Designing an antibody Fv against a DNA-binding protein

The target is a DNA-binding protein: MATQAFDRTPQAPAESPDNKPYFDGCREGKLILGKCKDTGKVFHYPRHVSPFTLSNNVEFVEAKGTGEIYSWSVARGKEPFCVAYVKLDEGPIMLTNIIECDLDALACGQKVKVKFRATEGDGAPVPMFVLA

The starting Fv, with heavy (HC) and light (LC) chains each numbered sequentially: VH: QVELVQSGAEVKKPGESLKISCKGSGYTFTYYNIGWVRQAPGKGLEWMGIINPEYGNTRYSPSFQGQVTISADKSISTAYLQWSSLKASDTAMYYCARVLNEESPSTYAYWGQGTLVTVSS VL: DIALTQPASVSGSPGQSITISCTGTSSDVGNLPFLSWYQQHPGKAPKLMIYEVIIRASGVSNRFSGSKSGNTASLTISGLQAEDEADYYCSSEINGSGYAVFGGGTKLTVL

Predicted structure:
């Protein structure tokens, strides 16, 4: 491999009542999306308020955990890594990392699958993506 | 091109009512939330609240809950900010602003030109 | 409740780089991906410069960049120019609630 993504342990996310469903899902290996029950549209970073309607008429659903690279950027320093927008099969685009990959071989449209990374301490795992 | 055109400047006395408007064009009005932002003379920006024009749902900053009414008439692509009884402390510039996209309810990419409201005896 | 603290003023000379900070009174800035930066010239409406901490709005010069560390977001302007003289505001969504808060604003003076 020409340039392997650097493998570092992520920092623990800060958890609150608002993001509890998301991180509870992460602990179960599930990527949770919000769903607006008024419009049927799903959104990433689940909320108790629909970004589409501003109502509380939301539910939380499990995503497939699959999608494709929408856009990406590589930081080439001593600890190289990829930041990417991933378009989930359900439609939302999420900002994340592509890990366990050759950073020189990344391309838009590549298929990806979620892989949860353990974080420091007792923190929730966080979703990152690998090439599928 | 997205454009928000606000109603003209107002000079009012304390206790009077007022309704100012924000007309959106160049996009589908009901697809995007509209926020209202206050700026008192020489002061910073204050977020007042937001409306979804399709469903009429609103959210207000705690500082403005019960102080103003945000509404919209989607048939004419217009959002409104309304007071039932103005105070001298309501003297400010008032901006309407449209969110960047449907999924980002608090990022304001398009702004009206502002409506100056002056409340004095 | 979230308060966003900015310095009241910063200054720089043409060609310098300057940084404007925005600090949350809690960890909410560090957890919220929806922090934005706005530029406002006198008598004008605010203009979105940066959103989602790091993304430049359409038409914004690459001299403007955003970053975050802990509870502090930063706007950096490189190659400072006279037209950069303005007030700058950060803003963040509160707890995914659909409403925002603005920082107190920073006046940038170009000397």
């Amino acid at each position: 491999m020409a340039t392997q993504a650097f493998d570092r342990t992520p920092q623990a996310p800060a958890e609150s009542p608002d993001n509890k469903p998301y991180f509870d899902g992460c602990r179960e290996g599930k990527l949770i999306l919000g769903k607006c029950k008024d419009t049927g549209k799903v959104f990433h970073y689940p909320r108790h308020v629909s970004p589409f309607t501003l109502s509380n008429n939301v539910e939380f659903v499990e995503a497939k955990g699959t999608g494709e690279i929408y856009s990406w950027s590589v930081a080439r320093g001593k600890e190289p890594f990829c930041v990417a927008y991933v378009k989930l099969d359900e439609g939302p685009i999420m900002l994340t990392n592509i890990i366990e990959c050759d950073l020189d071989a990344l391309a838009c449209g590549q298929k990806v699958k979620v892989k949860f990374r353990a974080t420091e301490g007792d923190g929730a795992p966080v979703p990152m993506f690998v090439l599928a | 091109q997205v454009e928000l055109v606000q109603s003209g400047a107002e000079v009012k006395k304390p206790g009077e009512s007022l309704k100012i408007s924000c007309k959106g064009s160049g996009y589908t009005f009901t697809y995007y939330n509209i926020g209202w932002v206050r700026q008192a003379p020489g002061k910073g920006l204050e977020w007042m609240g937001i409306i979804n024009p399709e469903y009429g749902n609103t959210r207000y900053s705690p500082s403005f809950q019960g102080q103003v009414t945000i509404s919209a008439d989607k048939s004419i692509s217009t959002a409104y900010l309304q007071w039932s009884s103005l105070k001298a402390s309501d003297t400010a510039m008032y901006y309407c602003a449209r969110v960047l996209n449907e999924e980002s309810p608090s990022t304001y990419a398009y702004w009206g030109q502002g409506t100056l409201v002056t409340v004095s005896s | 409740d979230i308060a966003l603290t900015q310095p009241a003023s910063v200054s720089g000379s043409p060609g310098q780089s300057i940084t404007i900070s925005c600090t949350g009174t809690s960890s909410d800035v560090g957890n919220l991906p929806f922090l934005s930066w706005y530029q406002q010239h006198p008598g004008k409406a605010p203009k979105l410069m940066i959103y989602e901490v790091i993304i430049r709005a359409s038409g914004v010069s690459n001299r403007f960049s955003g970053s975050k560390s802990g509870n502090t977001a930063s706007l950096t302007i490189s190659g400072l120019q006279a037209e950069d003289e303005a007030d700058y505001y950060c803003s963040s969504e509160i707890n995914g609630s659909g409403y925002a808060v603005f920082g107190g604003g920073t006046k940038l003076t170009v000397l």

All structures and binding outcomes here are computed predictions, not measurements.

Mutant 1. Q: HC Asn52 hydrogen-bonds to the backbone of target Phe52 and rests against Thr53 and Leu54. After changing HC asparagine 52 to tyrosine, does the Fv bind more or less avidly? A: Less avidly, the prediction suggests, so the starting design remains the parent, the best so far and the base for the next mutant. No reliable bound structure emerges, but tyrosine is probably too long to reproduce that backbone bond.

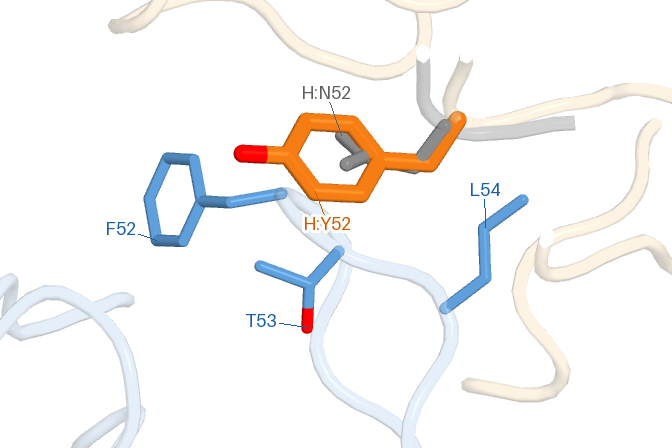
HC asparagine 52 (gray) to tyrosine (orange), with target Phe52, Thr53 and Leu54 (blue). Dashes in these pictures mark polar contacts in a single prediction; the text follows the consensus of the predictions, so the two can differ.

Mutant 2. Q: LC Ser97 only grazes target Val49. What does LC serine 97 to methionine do to binding? A: Nothing notable; predicted binding holds steady, and the parent stays. Methionine brushes target Asp18 and Val49, apparently burying too little surface to matter, while LC Glu52 and Ile54 add contacts with target Tyr85.

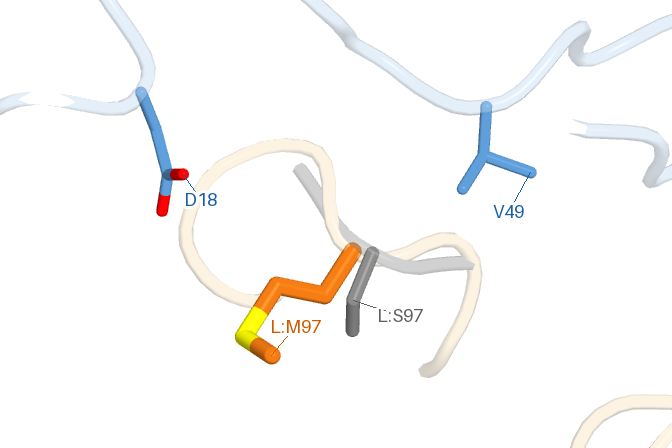
LC serine 97 to methionine, with target Asp18 and Val49.

Mutant 3. Q: LC Gly96 lies just within reach of target Arg47 and Val49. Is binding gained or reduced with LC glycine 96 to phenylalanine? A: Neither; modelled binding is about the same, and glycine stays. The ring meets target Asn19, Tyr22 and Tyr45, a reminder that added contact need not improve a design.

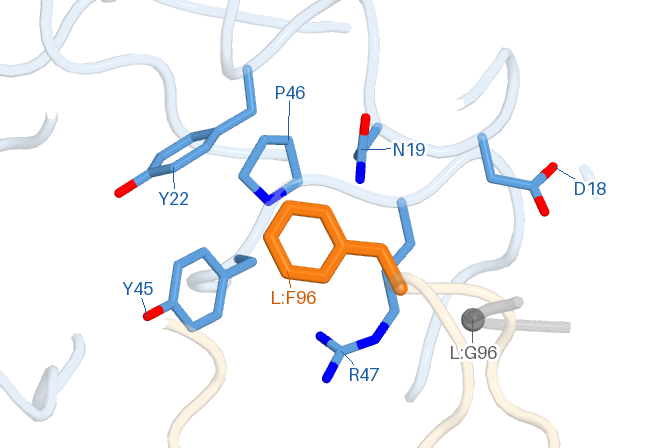
LC glycine 96 to phenylalanine, with target Asn19, Tyr22 and Tyr45.

Mutant 4. Q: LC Phe34 lies against target Tyr45 and Arg47. After LC phenylalanine 34 to tyrosine, is the target bound more or less avidly? A: Apparently neither; computed binding looks unchanged, and the parent stands. Tyrosine keeps the packing and adds hydrogen bonds to target Arg47 and the backbone of His44 and Tyr45. These may only repay the cost of stripping water from the hydroxyl.

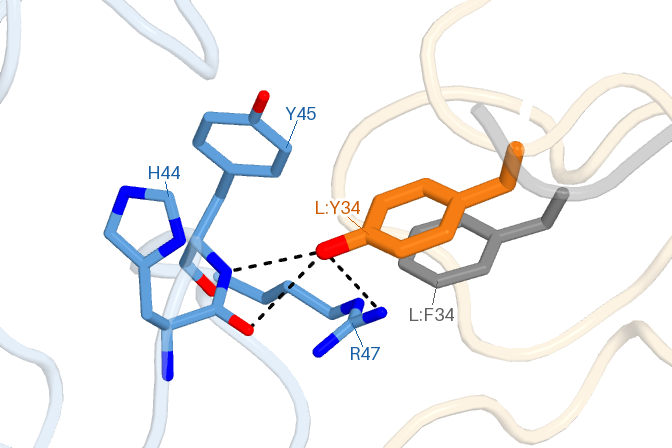
LC phenylalanine 34 to tyrosine, with target His44, Tyr45 and Arg47.

Mutant 5. Q: HC Asn57 hydrogen-bonds to the backbone of target Thr53 and touches Leu54, while LC Gly96 skims target Arg47 and Val49. What does pairing HC asparagine 57 to aspartate with LC glycine 96 to phenylalanine do? A: It weakens predicted binding, and both are dropped. LC Phe96 meets target Asn19 and Tyr45, while HC Asp57 keeps its packing but loses the backbone bond. Since the phenylalanine was neutral alone, suspicion falls on aspartate, whose charged side chain cannot donate a hydrogen bond.

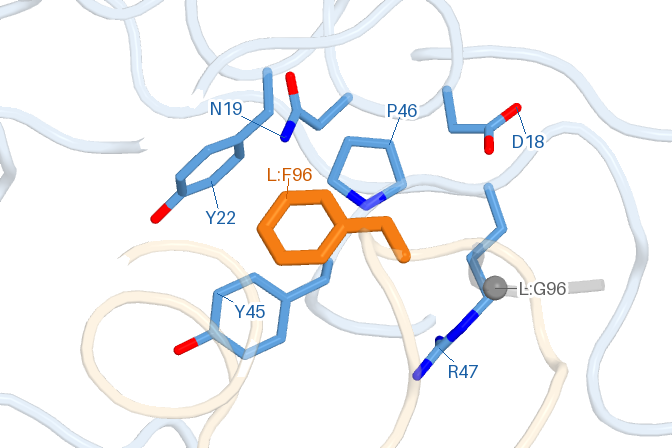
LC glycine 96 to phenylalanine, with target Asn19, Tyr45 and Arg47.

Mutant 6. Q: The parent still has LC Gly96, scarcely touching target Arg47 and Val49. Is binding gained or reduced with LC glycine 96 to isoleucine? A: Neither, in the prediction, so glycine remains. The new residue hydrogen-bonds to target Asp18 through its own backbone, but its hydrophobic side chain seems to find nothing useful to cover.

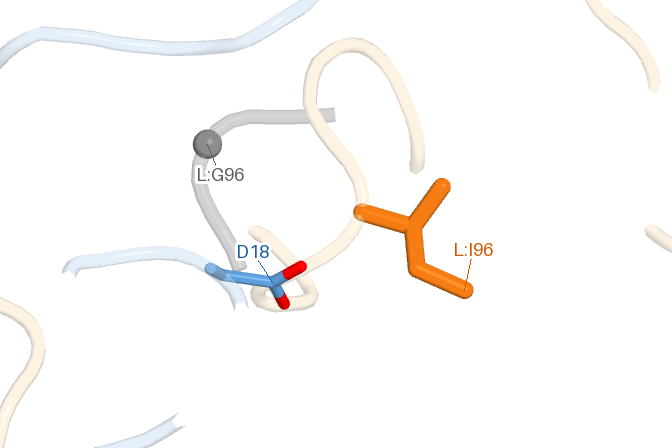
LC glycine 96 to isoleucine near target Asp18, with the parent overlaid on the mutant's pose.

Mutant 7. Q: HC Glu103 leans on target Phe52. LC Asn31 touches target Ala14, hydrogen-bonds to its backbone, and uses its own backbone to bond target Tyr45. After HC glutamate 103 to isoleucine and LC asparagine 31 to phenylalanine, does the Fv bind more or less avidly? A: Apparently neither, as modelled, and the parent stays. HC Ile103 has no lasting target contact, while LC Phe31 trades hydrogen bonds for packing against target Tyr22, Phe23 and Tyr45. Gains and losses may cancel.

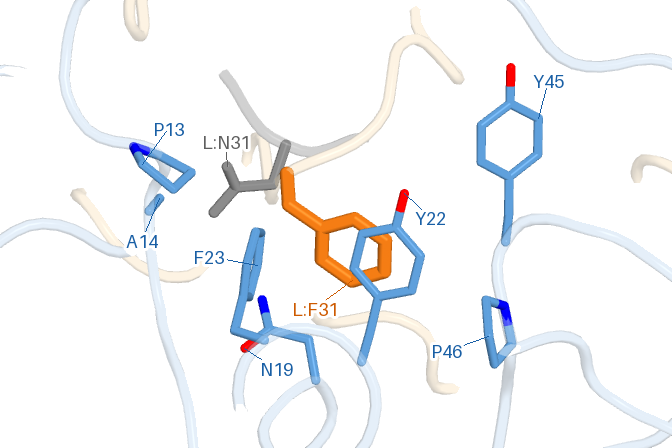
LC asparagine 31 to phenylalanine near target Ala14, Tyr22, Phe23 and Tyr45, with the parent overlaid on the mutant's pose.

Mutant 8. Q: HC Ile51 grazes target Leu54, and HC Asn52 bonds to the target's Phe52 backbone. What do HC isoleucine 51 to methionine and HC asparagine 52 to tyrosine do to binding? A: They weaken it in the prediction, and neither is kept. Methionine stays marginal, while tyrosine covers target Phe52, Thr53 and Leu54 without the hydrogen bond. Tyrosine also hurt alone, so losing that bond is a likely cause.

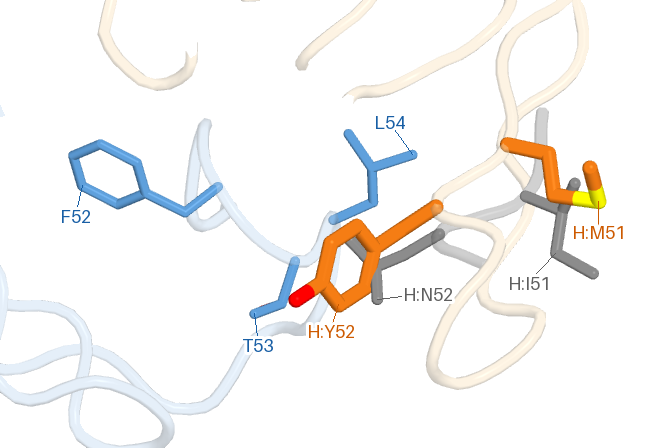
HC isoleucine 51 to methionine and asparagine 52 to tyrosine, with target Phe52, Thr53 and Leu54.

Mutant 9. Q: HC Asn33 hydrogen-bonds to the backbone of target Pro51 and touches Leu54. HC Glu102 forms a salt bridge with target Lys41 and rests on Phe52. Is binding gained or reduced with HC asparagine 33 to tryptophan plus HC glutamate 102 to tryptophan? A: Sharply reduced, by prediction, and both are discarded. The complex cannot be modelled with confidence. The large rings plausibly crowd the target loop while removing polar contacts, though their effects cannot be separated.

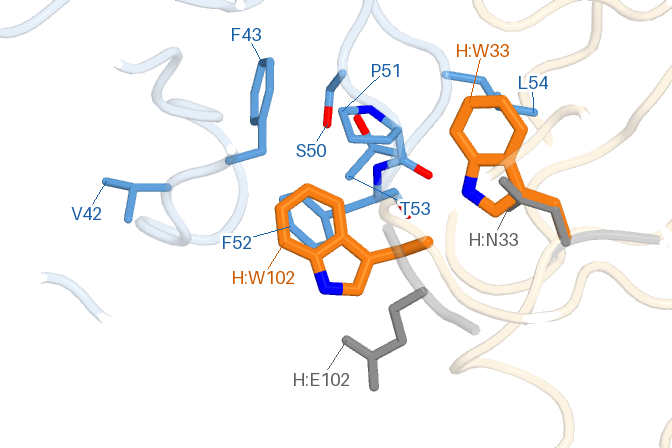
HC asparagine 33 and glutamate 102 to tryptophan, overlaid on the parent's pose, with target Phe43, Pro51, Phe52 and Leu54.

Mutant 10. Q: LC Ile55 sits against Tyr85 on a target strand. After LC isoleucine 55 to methionine, does the Fv bind more or less avidly? A: More avidly, the model suggests, and this mutant becomes the parent. Methionine touches the same tyrosine, so the contacts alone do not explain the gain. Its flexible, unbranched side chain may fit the ring better.

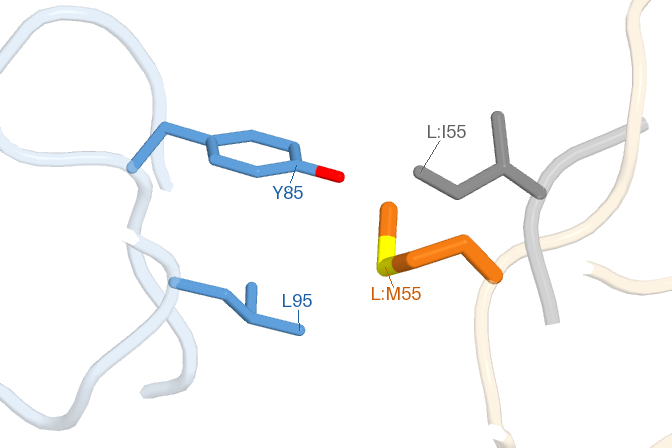
LC isoleucine 55 to methionine, with target Tyr85 and Leu95.

Mutant 11. Q: HC Ile50 makes a hydrophobic contact with target Leu54. What does HC isoleucine 50 to tyrosine do to binding? A: It greatly weakens predicted binding, so isoleucine stays. There is no trustworthy bound structure to inspect. Several HC residues already surround that leucine, probably leaving no room for a ring.

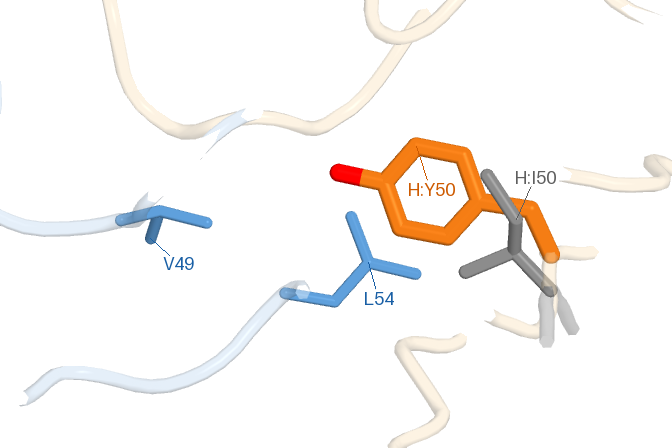
HC isoleucine 50 to tyrosine, with target Val49 and Leu54.

Mutant 12. Q: HC Pro105, in the third heavy-chain binding loop, touches target Arg47 and Pro51. Is binding gained or reduced with HC proline 105 to leucine? A: Gained, as computed, and leucine joins the parent. It keeps both partners, although packing is lost between HC Asn57 and target Leu54, HC Glu102 and target Phe52, and LC Glu93 and target Arg47. The contacts do not account for the gain; leucine may fill the space better or relax the loop.

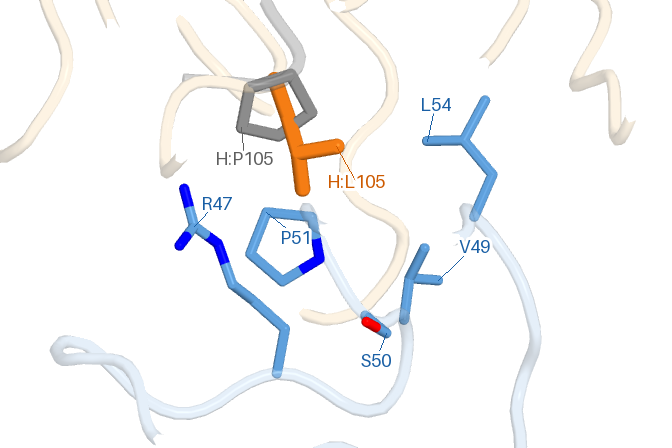
HC proline 105 to leucine, with target Arg47, Val49 and Pro51.

Mutant 13. Q: Neither HC Phe29 nor LC Leu32 consistently touches the target. After HC phenylalanine 29 to glutamate and LC leucine 32 to phenylalanine, is the target bound more or less avidly? A: Less avidly, the prediction suggests, and the parent stands. Neither replacement engages the target, and HC Glu102 even regains target Phe52, so the contacts offer no explanation. Perhaps one of the original side chains supports its loop from within.

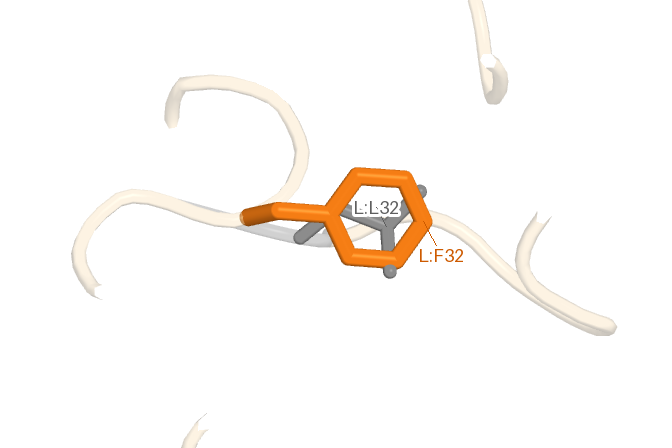
LC leucine 32 to phenylalanine, with no target residue near enough to draw.

Mutant 14. Q: HC Tyr31 and LC Pro33 also lack steady target contacts. What do HC tyrosine 31 to aspartate and LC proline 33 to isoleucine do to binding? A: They strengthen predicted binding, and both enter the parent. HC Asp31 stays out of contact, but LC Ile33 reaches target Tyr45. Nearby, LC Asn31 gains contact with target Pro13 and a bond to the Ala14 backbone, while LC Glu52 loses its packing against target Tyr85. A better-seated LC loop is plausible, though neither change is tested alone.

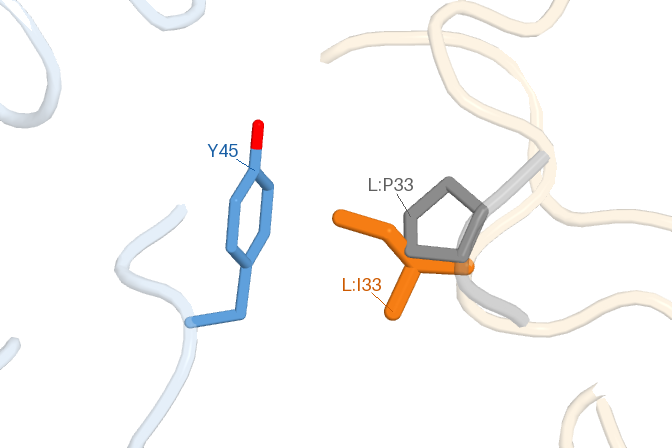
LC proline 33 to isoleucine, with target Tyr45.

Mutant 15. Q: LC Phe34 rests on target Tyr45 and Arg47, and LC Met55 now lies against target Tyr85 and Leu95. Is binding gained or reduced with LC phenylalanine 34 to tryptophan plus LC methionine 55 to tryptophan? A: Greatly reduced, in the model, and both are dropped. Each keeps its partners, and LC Trp55 adds a hydrogen bond to target Tyr85, although LC Asn95 loses target Asp18. That hardly explains so large a drop; the extra bulk may strain the fit.

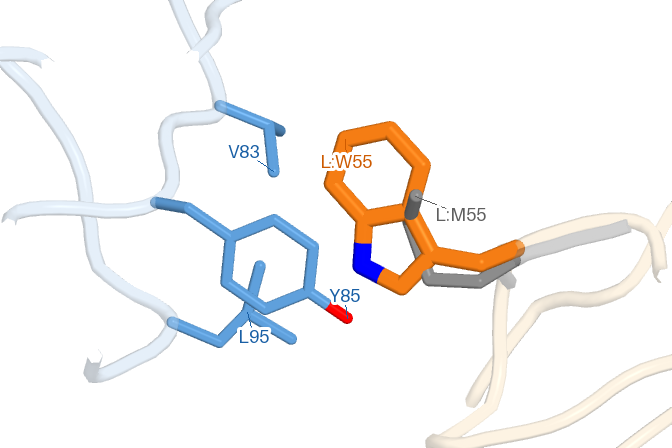
LC methionine 55 to tryptophan, with target Val83, Tyr85 and Leu95.

Mutant 16. Q: HC Ile51 makes only glancing contact with target Leu54. After HC isoleucine 51 to glutamate, does the Fv bind more or less avidly? A: Apparently neither; predicted binding looks unchanged, and the parent stays. Glutamate is just as peripheral, which may be why it is tolerated. Elsewhere, HC Asn57 regains target Leu54 and LC Asn95 loses target Asp18.

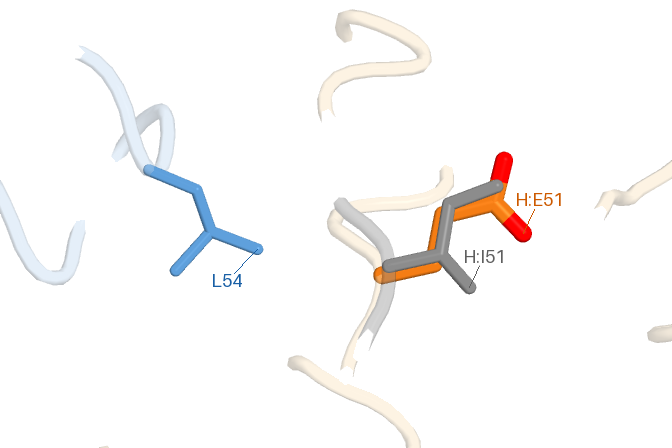
HC isoleucine 51 to glutamate, with target Leu54.

The best design overall is mutant 14, which carries HC tyrosine 31 to aspartate, HC proline 105 to leucine, LC proline 33 to isoleucine and LC isoleucine 55 to methionine. It is predicted to bind far better than the start, with a confidently modelled interface.

Its sequence: VH: QVELVQSGAEVKKPGESLKISCKGSGYTFTDYNIGWVRQAPGKGLEWMGIINPEYGNTRYSPSFQGQVTISADKSISTAYLQWSSLKASDTAMYYCARVLNEESLSTYAYWGQGTLVTVSS VL: DIALTQPASVSGSPGQSITISCTGTSSDVGNLIFLSWYQQHPGKAPKLMIYEVIMRASGVSNRFSGSKSGNTASLTISGLQAEDEADYYCSSEINGSGYAVFGGGTKLTVL

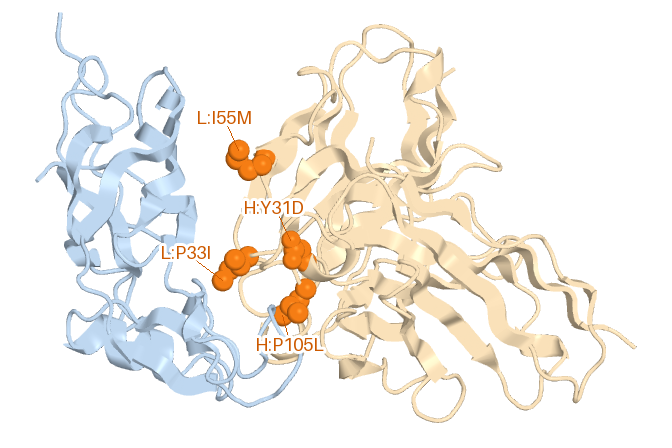
The final complex, with the target pale blue, the binder pale orange and side chains that differ from the start as orange spheres.

What does this target want from a binder? Along the target loop from Pro51 to Leu54, the predictions favor compact side chains that hydrogen-bond to backbone, namely asparagines at HC 33, 52 and 57. HC Ile50 supplies an aliphatic partner for target Leu54, and HC Arg59 bonds to that leucine's backbone and to target Asn56.

Around target Tyr45, Arg47 and Pro51, they favor hydrophobic packing from leucine at HC 105 and phenylalanine or tyrosine at LC 34. Isoleucine at LC 33 is favored in company with aspartate at HC 31. LC Glu93 provides a salt bridge to target Arg47, and LC Asn31 holds the target's Ala14 backbone. On the target strands bearing Val83, Tyr85 and Leu95, the preference is for flexible methionine at LC 55, alongside LC Ile54 and a hydrogen bond from LC Glu52.

The predictions argue against tyrosine at HC 50 or 52, probably aspartate at HC 57, and the paired tryptophans at HC 33 and 102 or LC 34 and 55. They also disfavor glutamate at HC 29 combined with phenylalanine at LC 32, and show no benefit from larger side chains at LC 96 or 97. Overall, they favor preserving the heavy chain's bonds to the target backbone and refining hydrophobic fit with medium-sized side chains.